Design review of a minibinder against a Sel1 repeat protein

A phenylalanine stands out on a helical surface of the Sel1 repeat family protein from Actinomadura montaniterrae. Around it lie aliphatic side chains, with glutamine and arginine toward one edge and a glycine-proline loop toward the other.

Target sequence: MRLTESQRATVAGYGPHGRGLLGRAAAGDADALYRVAVLLGTDPARGEETVPLLIEAAAAGHPGALDLLDASPDGLDAQEAARHAHRLGDRAGRGRDRAGREVALVYYQAAVRGGRLDAAFAITEILQHADGPPGGGRPG

Starting 65-residue binder: SERRRRRREEEEPGLRKLLKILRFLMDYPELIVEILEAMKPLVEENEELRREIEEFKREAEAKAA

The two are predicted to dock like this:
């Protein structure tokens, strides 16, 4: 699947996880296509452009993509994308390792951008137990 | 206005709780700014919360710089 330059820039802005998804999506990985659609779709202005990504993932049988298309067949609803992002964050965080927490922050941040403020509490829980991620920087 | 006041009362305790927690997390100012931006549509008609969020956002932006 070919992504536009704007789509790639948005996804890459989520850091190493986002950049890795771009490579996997280019190779046709259904889970990566679904996750890229979720990250783009939390912006309400980008709902229609997620449809080709979700169709490709759904054709491969991805249950999350099928659920999103069923809920929003003509373009991704930002609230639904945020719900899926929140669940992806929960899944990534279950391992309780640093890498999982970093991925969880990506999806919780996306969920917040889509208007799901319940995910903000998940962010605060991670940050209260963090060792100080490089992007957040300096002791106060 | 009754409907707006009721909606404000239902959301206000959760938003105030979140603001209190965020004040303890100023080591992560970029994420704080993101969360505060997402809160702004929910407090559009609450002048006190809107001002508090704008002030806090300015503090977090200064720390991020």
């Amino acid at each position: 699947m070919r992504l536009t330059e704007s789509q790639r820039a948005t996804v890459a802005g989520y850091g190493p996880h986002g950049r890795g998804l771009l490579g996997r999506a280019a190779a046709g990985d259904a889970d990566a296509l679904y996750r890229v659609a979720v990250l783009l779709g939390t912006d309400p202005a980008r709902g229609e452009e997620t449809v080709p990504l979700l169709i490709e993932a759904a054709a491969a049988g991805h249950p999350g993509a099928l659920d999103l298309l069923d809920a929003s067949p003509d373009g991704l609803d930002a609230q639904e994308a945020a719900r899926h992002a929140h669940r992806l964050g929960d899944r990534a965080g279950r391992g309780r390792d640093r890498a999982g927490r970093e991925v969880a922050l990506v999806y919780y941040q996306a969920a917040v951008r889509g208007g799901r403020l319940d995910a903000a509490f998940a962010i605060t829980e991670i940050l209260q137990h963090a060792d100080g991620p490089p992007g957040g920087g300096r002791p106060g | 206005s009754e409907r707006r006041r009721r909606r404000r009362e239902e959301e206000e305790p959760g938003l105030r709780k979140l603001l209190k927690i965020l004040r303890f997390l100023m080591d992560y100012p970029e994420l704080i700014v993101e969360i505060l931006e997402a809160m702004k549509p929910l407090v559009e008609e609450n002048e006190e919360l809107r001002r508090e969020i704008e002030e806090f956002k300015r503090e977090a932006e200064a720390k991020a710089a």

The starting binder meets this surface with Leu18 and Ile21 from helix 1, Leu25 and Tyr28 from a loop, and Leu31, Glu34, Ile35, Met39 and Leu42 from helix 2. Residues numbered above 100 belong to the target, and all swaps are in the binder. Each step is compared with the reference, the best design so far. Structures and outcomes alike are computed, so they are plausible estimates rather than measurements.

1. Leu31Lys + Ala38Asp gives a large predicted loss. In the reference, Leu31 rests against target Gln109 and Leu127, while Ala38 grazes Val112 and Leu117. The variant cannot be placed reliably, perhaps because both swaps bring charge to largely nonpolar surfaces.

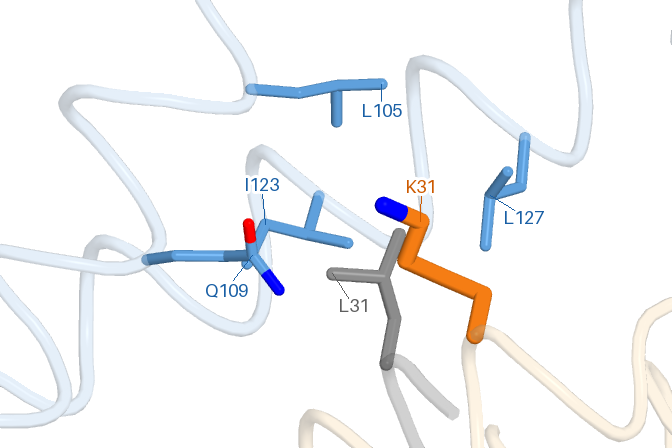
Leu31Lys beside target Gln109, Ile123 and Leu127, with the old side chain gray, the new one orange and target residues blue. Each close-up shows one of several predicted models, with close polar atoms joined by dashes; the text counts only contacts that most of the models share.

2. Leu25Ala + Asp27Glu + Leu31Thr ranks lower, with no dependable binding geometry. Asp27 has no stable target partner, so the likelier cost is trimming the leucines: Leu25 covers Thr124, Leu127 and Gln128, and Leu31 also leans on Leu127.

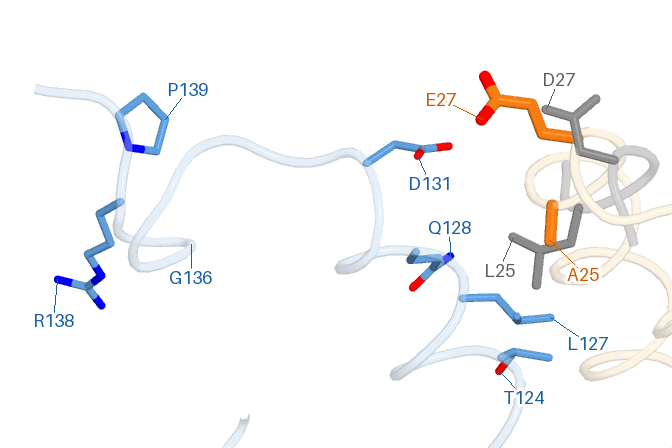
Leu25Ala and Asp27Glu with target Thr124, Leu127, Gln128 and Asp131.

3. Pro13Arg + Lys20Val + Leu31Ile gives a large predicted gain and becomes the reference. Positions 13 and 20 in helix 1 make no lasting target contact before or after, and Ile31 keeps Leu127 while leaving Gln109. These contacts do not explain the gain. Removing proline may steady the helix, but no swap is tested alone.

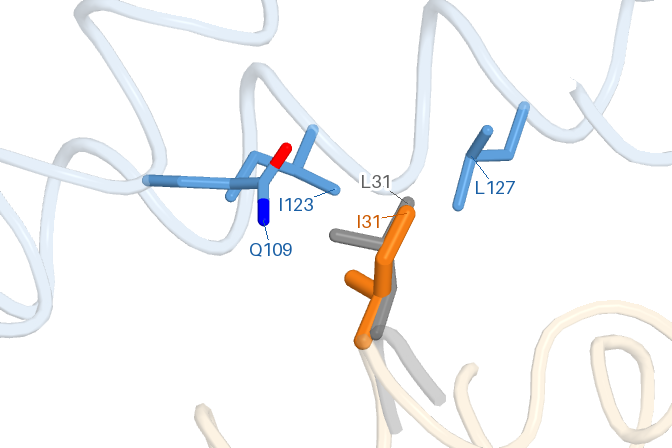
Leu31Ile with target Gln109, Ile123 and Leu127.

4. With Asp27Phe + Tyr28Ile, the modelled interface deteriorates sharply and its arrangement becomes uncertain. Asp27 only brushes Pro133, but the reference's Tyr28 lies against Leu127, Gly132 and Pro133 and hydrogen-bonds to the Gly132 backbone. Isoleucine has neither ring nor hydroxyl, which probably contributes.

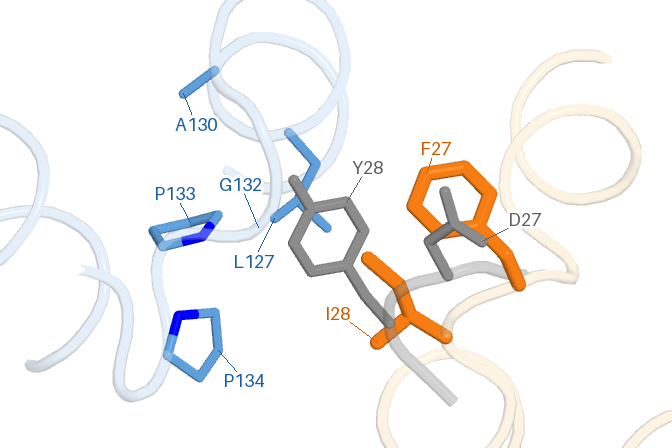
Tyr28Ile and Asp27Phe near target Leu127, Gly132 and Pro133.

5. Leu25Glu + Ile31Val + Leu42Val ranks far lower and finds no convincing placement. A carboxylate replaces the leucine spanning Thr124, Leu127 and Gln128, while the valines shorten side chains that reach Leu127 and Leu117. Both added charge and reduced packing could hurt.

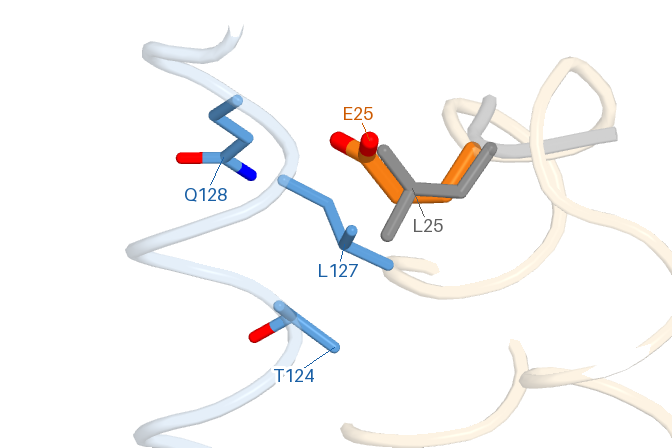
Leu25Glu with target Thr124, Leu127 and Gln128.

6. Glu34Tyr + Ala38Pro is predicted to weaken binding greatly. Tyrosine gives up the charge of Glu34, which forms a salt bridge with Arg113 and also hydrogen-bonds to Gln109. Proline may distort helix 2 where Ala38 meets Val112, though the complex is too uncertain to confirm either explanation.

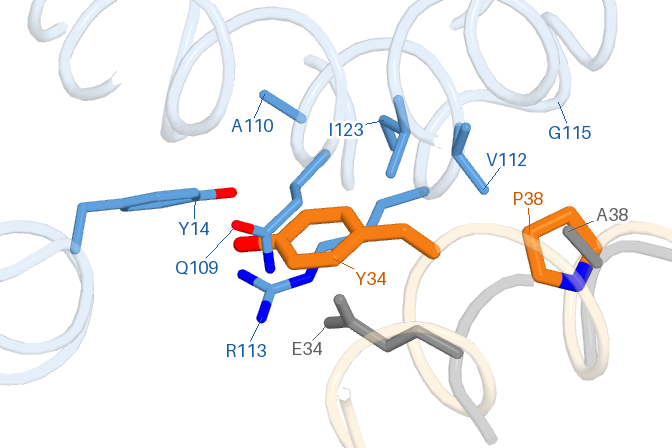
Glu34Tyr and Ala38Pro laid onto the reference pose, near target Gln109, Val112 and Arg113.

7. Leu15Glu + Glu34Asp brings a predicted loss. Asp34 retains the hydrogen bond and salt bridge and adds packing against Arg113, whereas position 15 in helix 1 loses its light touch on Leu117. Other helix 1 contacts rearrange, and Leu25 leaves Thr124 and Leu127, which may outweigh what is added.

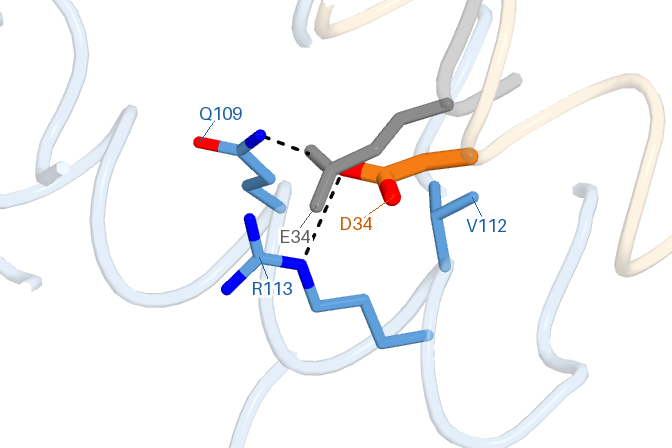
Glu34Asp with target Gln109, Val112 and Arg113.

8. Leu25Ala + Asp27Val ranks much lower, leaving no trustworthy pose. Asp27 is only at the fringe of Pro133, while alanine is too short to match leucine's reach across Thr124, Leu127 and Gln128. Together with step 2, this suggests that position 25 needs its bulk, although position 27 changes both times.

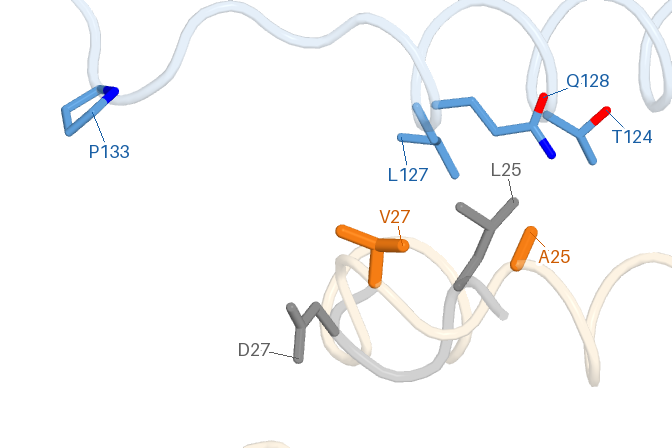
Leu25Ala and Asp27Val with target Thr124, Leu127, Gln128 and Pro133.

9. For Leu15Asn + Leu18Ala, the predicted loss is large and the binder's position is unresolved. Leu18 normally covers Ala120 and Phe121, and Leu15 skims Leu117. Replacing both presumably strips helix 1 of the nonpolar surface that complements this patch.

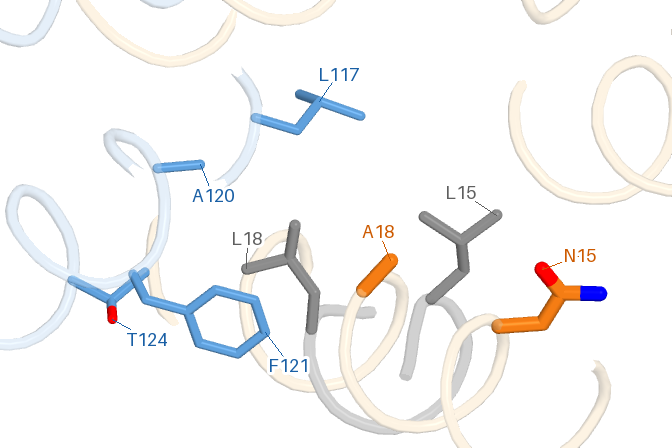
Leu18Ala and Leu15Asn overlaid on the reference pose, with target Leu117, Ala120 and Phe121.

10. Leu18His + Glu34Lys + Ile35Ser makes the modelled interface deteriorate severely, with no reliable fit. Polar groups replace the hydrocarbon facing Ala120, Phe121 and Ile123, and lysine brings a like charge toward Arg113. Any of these could be responsible.

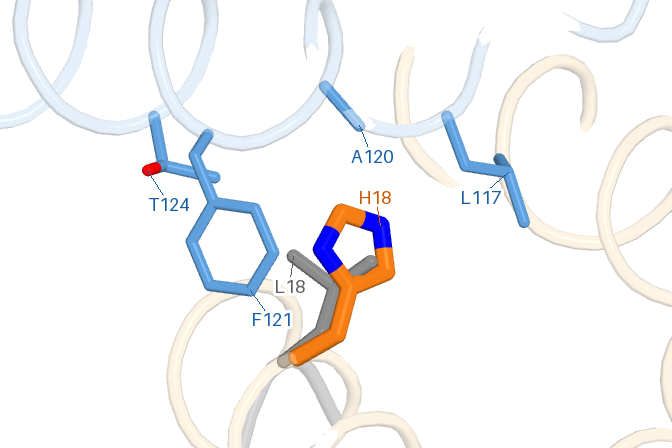
Leu18His laid onto the reference pose beside target Ala120, Phe121 and Thr124.

11. Glu34Thr + Ala38Glu is predicted to weaken binding. Thr34 merely grazes Val112 and Arg113, losing both the salt bridge and the bond to Gln109. Glu38 lies against Val112 and Arg113 without forming a replacement bridge, and Ile21 loses Phe121. An unpaired charge beside valine may be part of the cost.

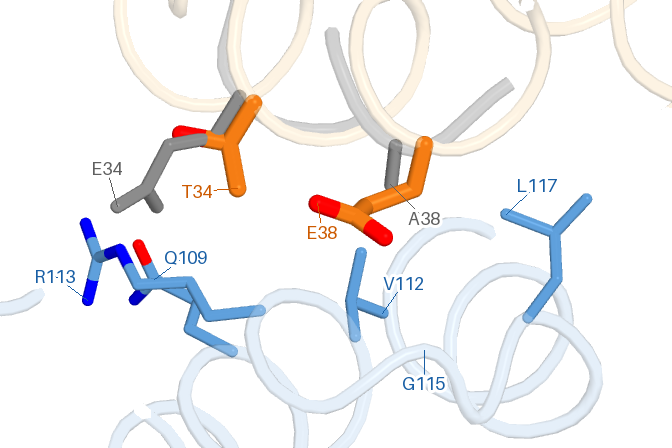
Ala38Glu and Glu34Thr with target Gln109, Val112 and Arg113.

12. Glu10Leu + Leu25Tyr + Ala38Leu falls far below the reference in rank and yields no credible complex. Glu10, in helix 1, has no regular target contact. Tyrosine may fit poorly in Leu25's place along Thr124, Leu127 and Gln128, but its effect cannot be separated from the other swaps, including added bulk near Val112.

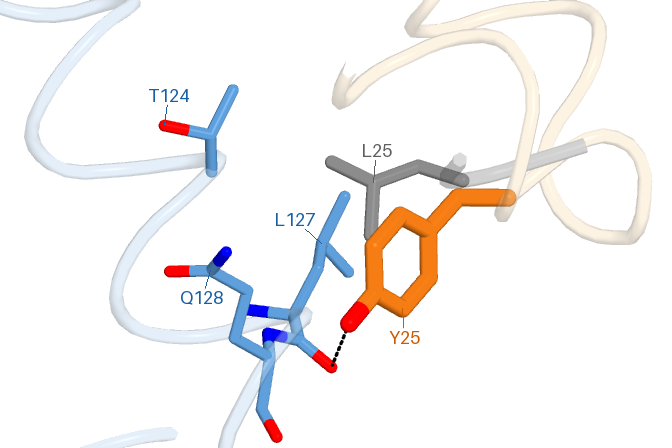
Leu25Tyr with target Thr124, Leu127 and Gln128.

13. After Ile21His + Ala38Met, the modelled interface deteriorates. His21 keeps Thr124 but loses Phe121, suggesting that an aliphatic side chain suits this spot better. Met38 reaches only Val112, as alanine does, and Ile31 slips off Leu127.

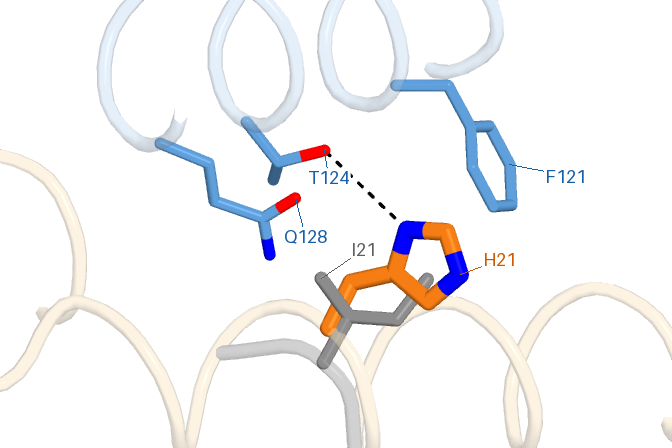
Ile21His with target Phe121, Thr124 and Gln128.

14. Phe24His + Glu34Asp ranks higher and is carried forward. Position 24 in helix 1 has no consistent target partner in either form. Asp34 again preserves the polar contacts and packs against Arg113, while Ile31 gains Ile123 and Ile21 trades Phe121 for Gln128. Since Glu34Asp also appears in step 7, the opposite outcomes probably reflect its companions.

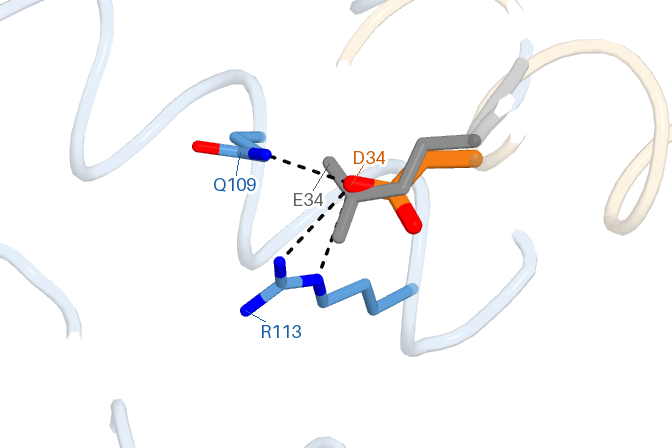
Glu34Asp beside target Gln109 and Arg113.

15. Leu18Glu + Leu25Ile + Leu42Val produces a large predicted loss. Glu18 keeps Phe121 and hydrogen-bonds to Thr124 but leaves Ala120. Ile25 misses Gln128, Val42 hardly reaches Leu117, and Ile31 exchanges Leu127 for Gln109. The new hydrogen bond apparently cannot repay the lost packing and the cost of partly burying a charge.

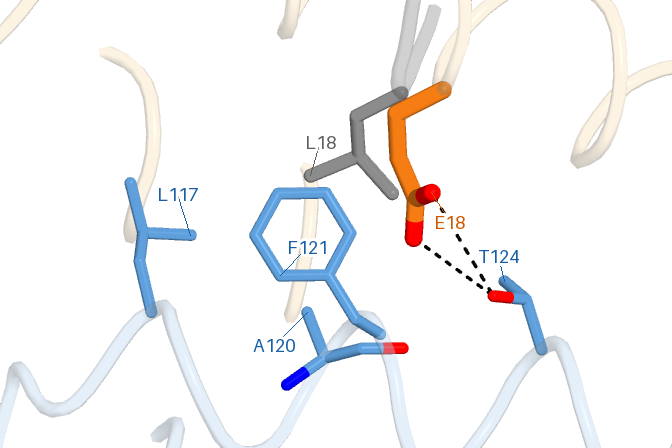
Leu18Glu with target Leu117, Ala120, Phe121 and Thr124.

16. Gly14Leu + Ile35Val ranks lower. Position 14 in helix 1 only skims Phe121 either way. Ile35 sits against Val112, Ala120 and Ile123, whereas valine, one carbon smaller, loses Ile123 and just brushes the others. That looser fit is the likelier cause.

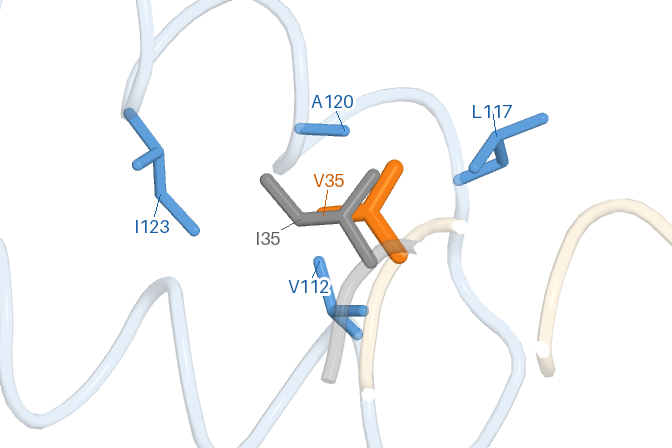
Ile35Val among target Val112, Leu117, Ala120 and Ile123.

17. Ile21Leu + Ala38Leu leaves the ranking essentially unchanged, and the reference stays. Leu21 exchanges Gln128 for Phe121, Leu38 adds Gly115 to Val112 and Leu117, and Leu15 gains Leu117. Losses elsewhere may cancel this, as Leu25 leaves Gln128, Tyr28 leaves Pro133 and Ile31 leaves Leu127.

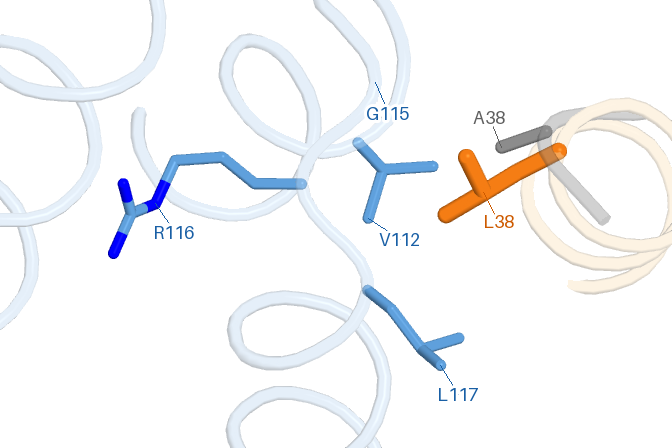
Ala38Leu with target Val112, Gly115, Arg116 and Leu117.

18. Asp34Gln + Met39Phe is predicted to strengthen binding and becomes the reference. Where methionine meets only Leu117, Phe39 spreads across Val112, Gly115, Arg116, Leu117 and Ala120. Gln34 gives up the salt bridge and hydrogen bond, remaining lightly in touch with Gln109. Lys17 and Ile21 gain Phe121, while Ile21, Ile31 and Ile35 shed some other packing. The ring's broad coverage plausibly outweighs these losses, though neither swap is isolated.

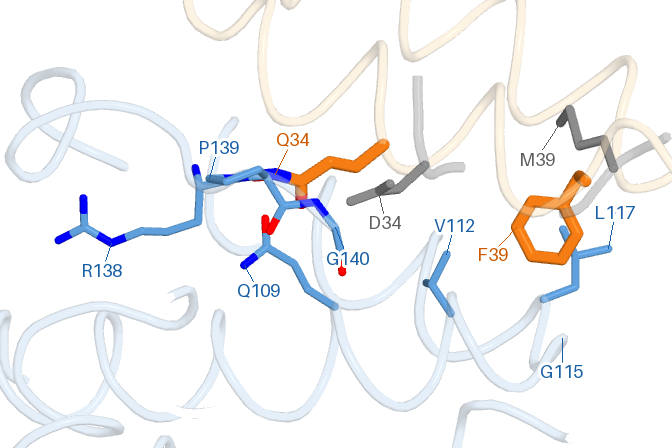
Asp34Gln and Met39Phe with target Gln109, Val112, Gly115 and Leu117.

19. Gln34Asp + Ala38Leu results in a predicted loss. Asp34 restores the links to Gln109 and Arg113, and Leu38 extends beyond Val112 to Gly115, Arg116 and Leu117. However, the binder shifts: Lys17 and Ile21 leave Phe121 and Leu18 leaves Ala120, although Ile21 regains Gln128 and Ile35 regains Ala120. Leu38 may compete with Phe39 for the same surface, displacing helix 1.

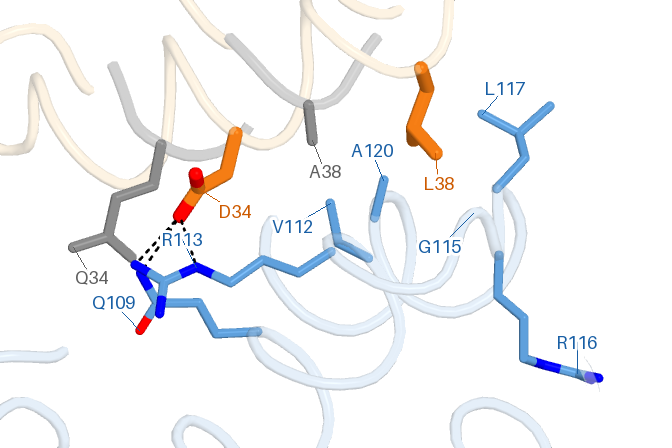
Gln34Asp and Ala38Leu with target Gln109, Val112, Arg113 and Leu117.

The best design overall comes from step 18 and ranks far above the start, with a confidently predicted interface. It carries Pro13Arg + Lys20Val + Phe24His + Leu31Ile + Glu34Gln + Met39Phe.

Final sequence: SERRRRRREEEERGLRKLLVILRHLMDYPEIIVQILEAFKPLVEENEELRREIEEFKREAEAKAA

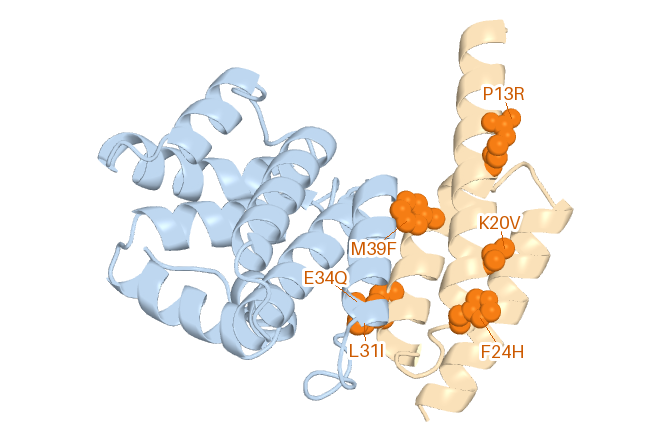
The whole final complex, with the target pale blue, the binder pale orange and side chains that differ from the start as orange spheres.

The predictions favor a continuous nonpolar face on the binder, although every lesson here comes from combined swaps. In helix 1, Leu18 and an aliphatic residue at 21 cover target Ala120, Phe121 and Thr124, assisted by Lys17. In the loop, the preferred residues are Leu25 against Thr124, Leu127 and Gln128, and Tyr28, which combines ring packing with a hydrogen bond to the Gly132 backbone. Helix 2 fares best with isoleucines at 31 and 35, facing Leu127 and Ile123, and a small Ala38 beside an aromatic Phe39 that covers the surface around Val112 and Leu117.

An acid at position 34 can pair with target Arg113, but the top-ranked design manages with neutral glutamine. The predictions disfavor charged or polar residues in the nonpolar face, shorter side chains at 18, 25 or 35, and proline within helix 2. Extra bulk at 38 never accompanies a predicted gain, so a new local contact is best judged alongside the packing it may cost elsewhere.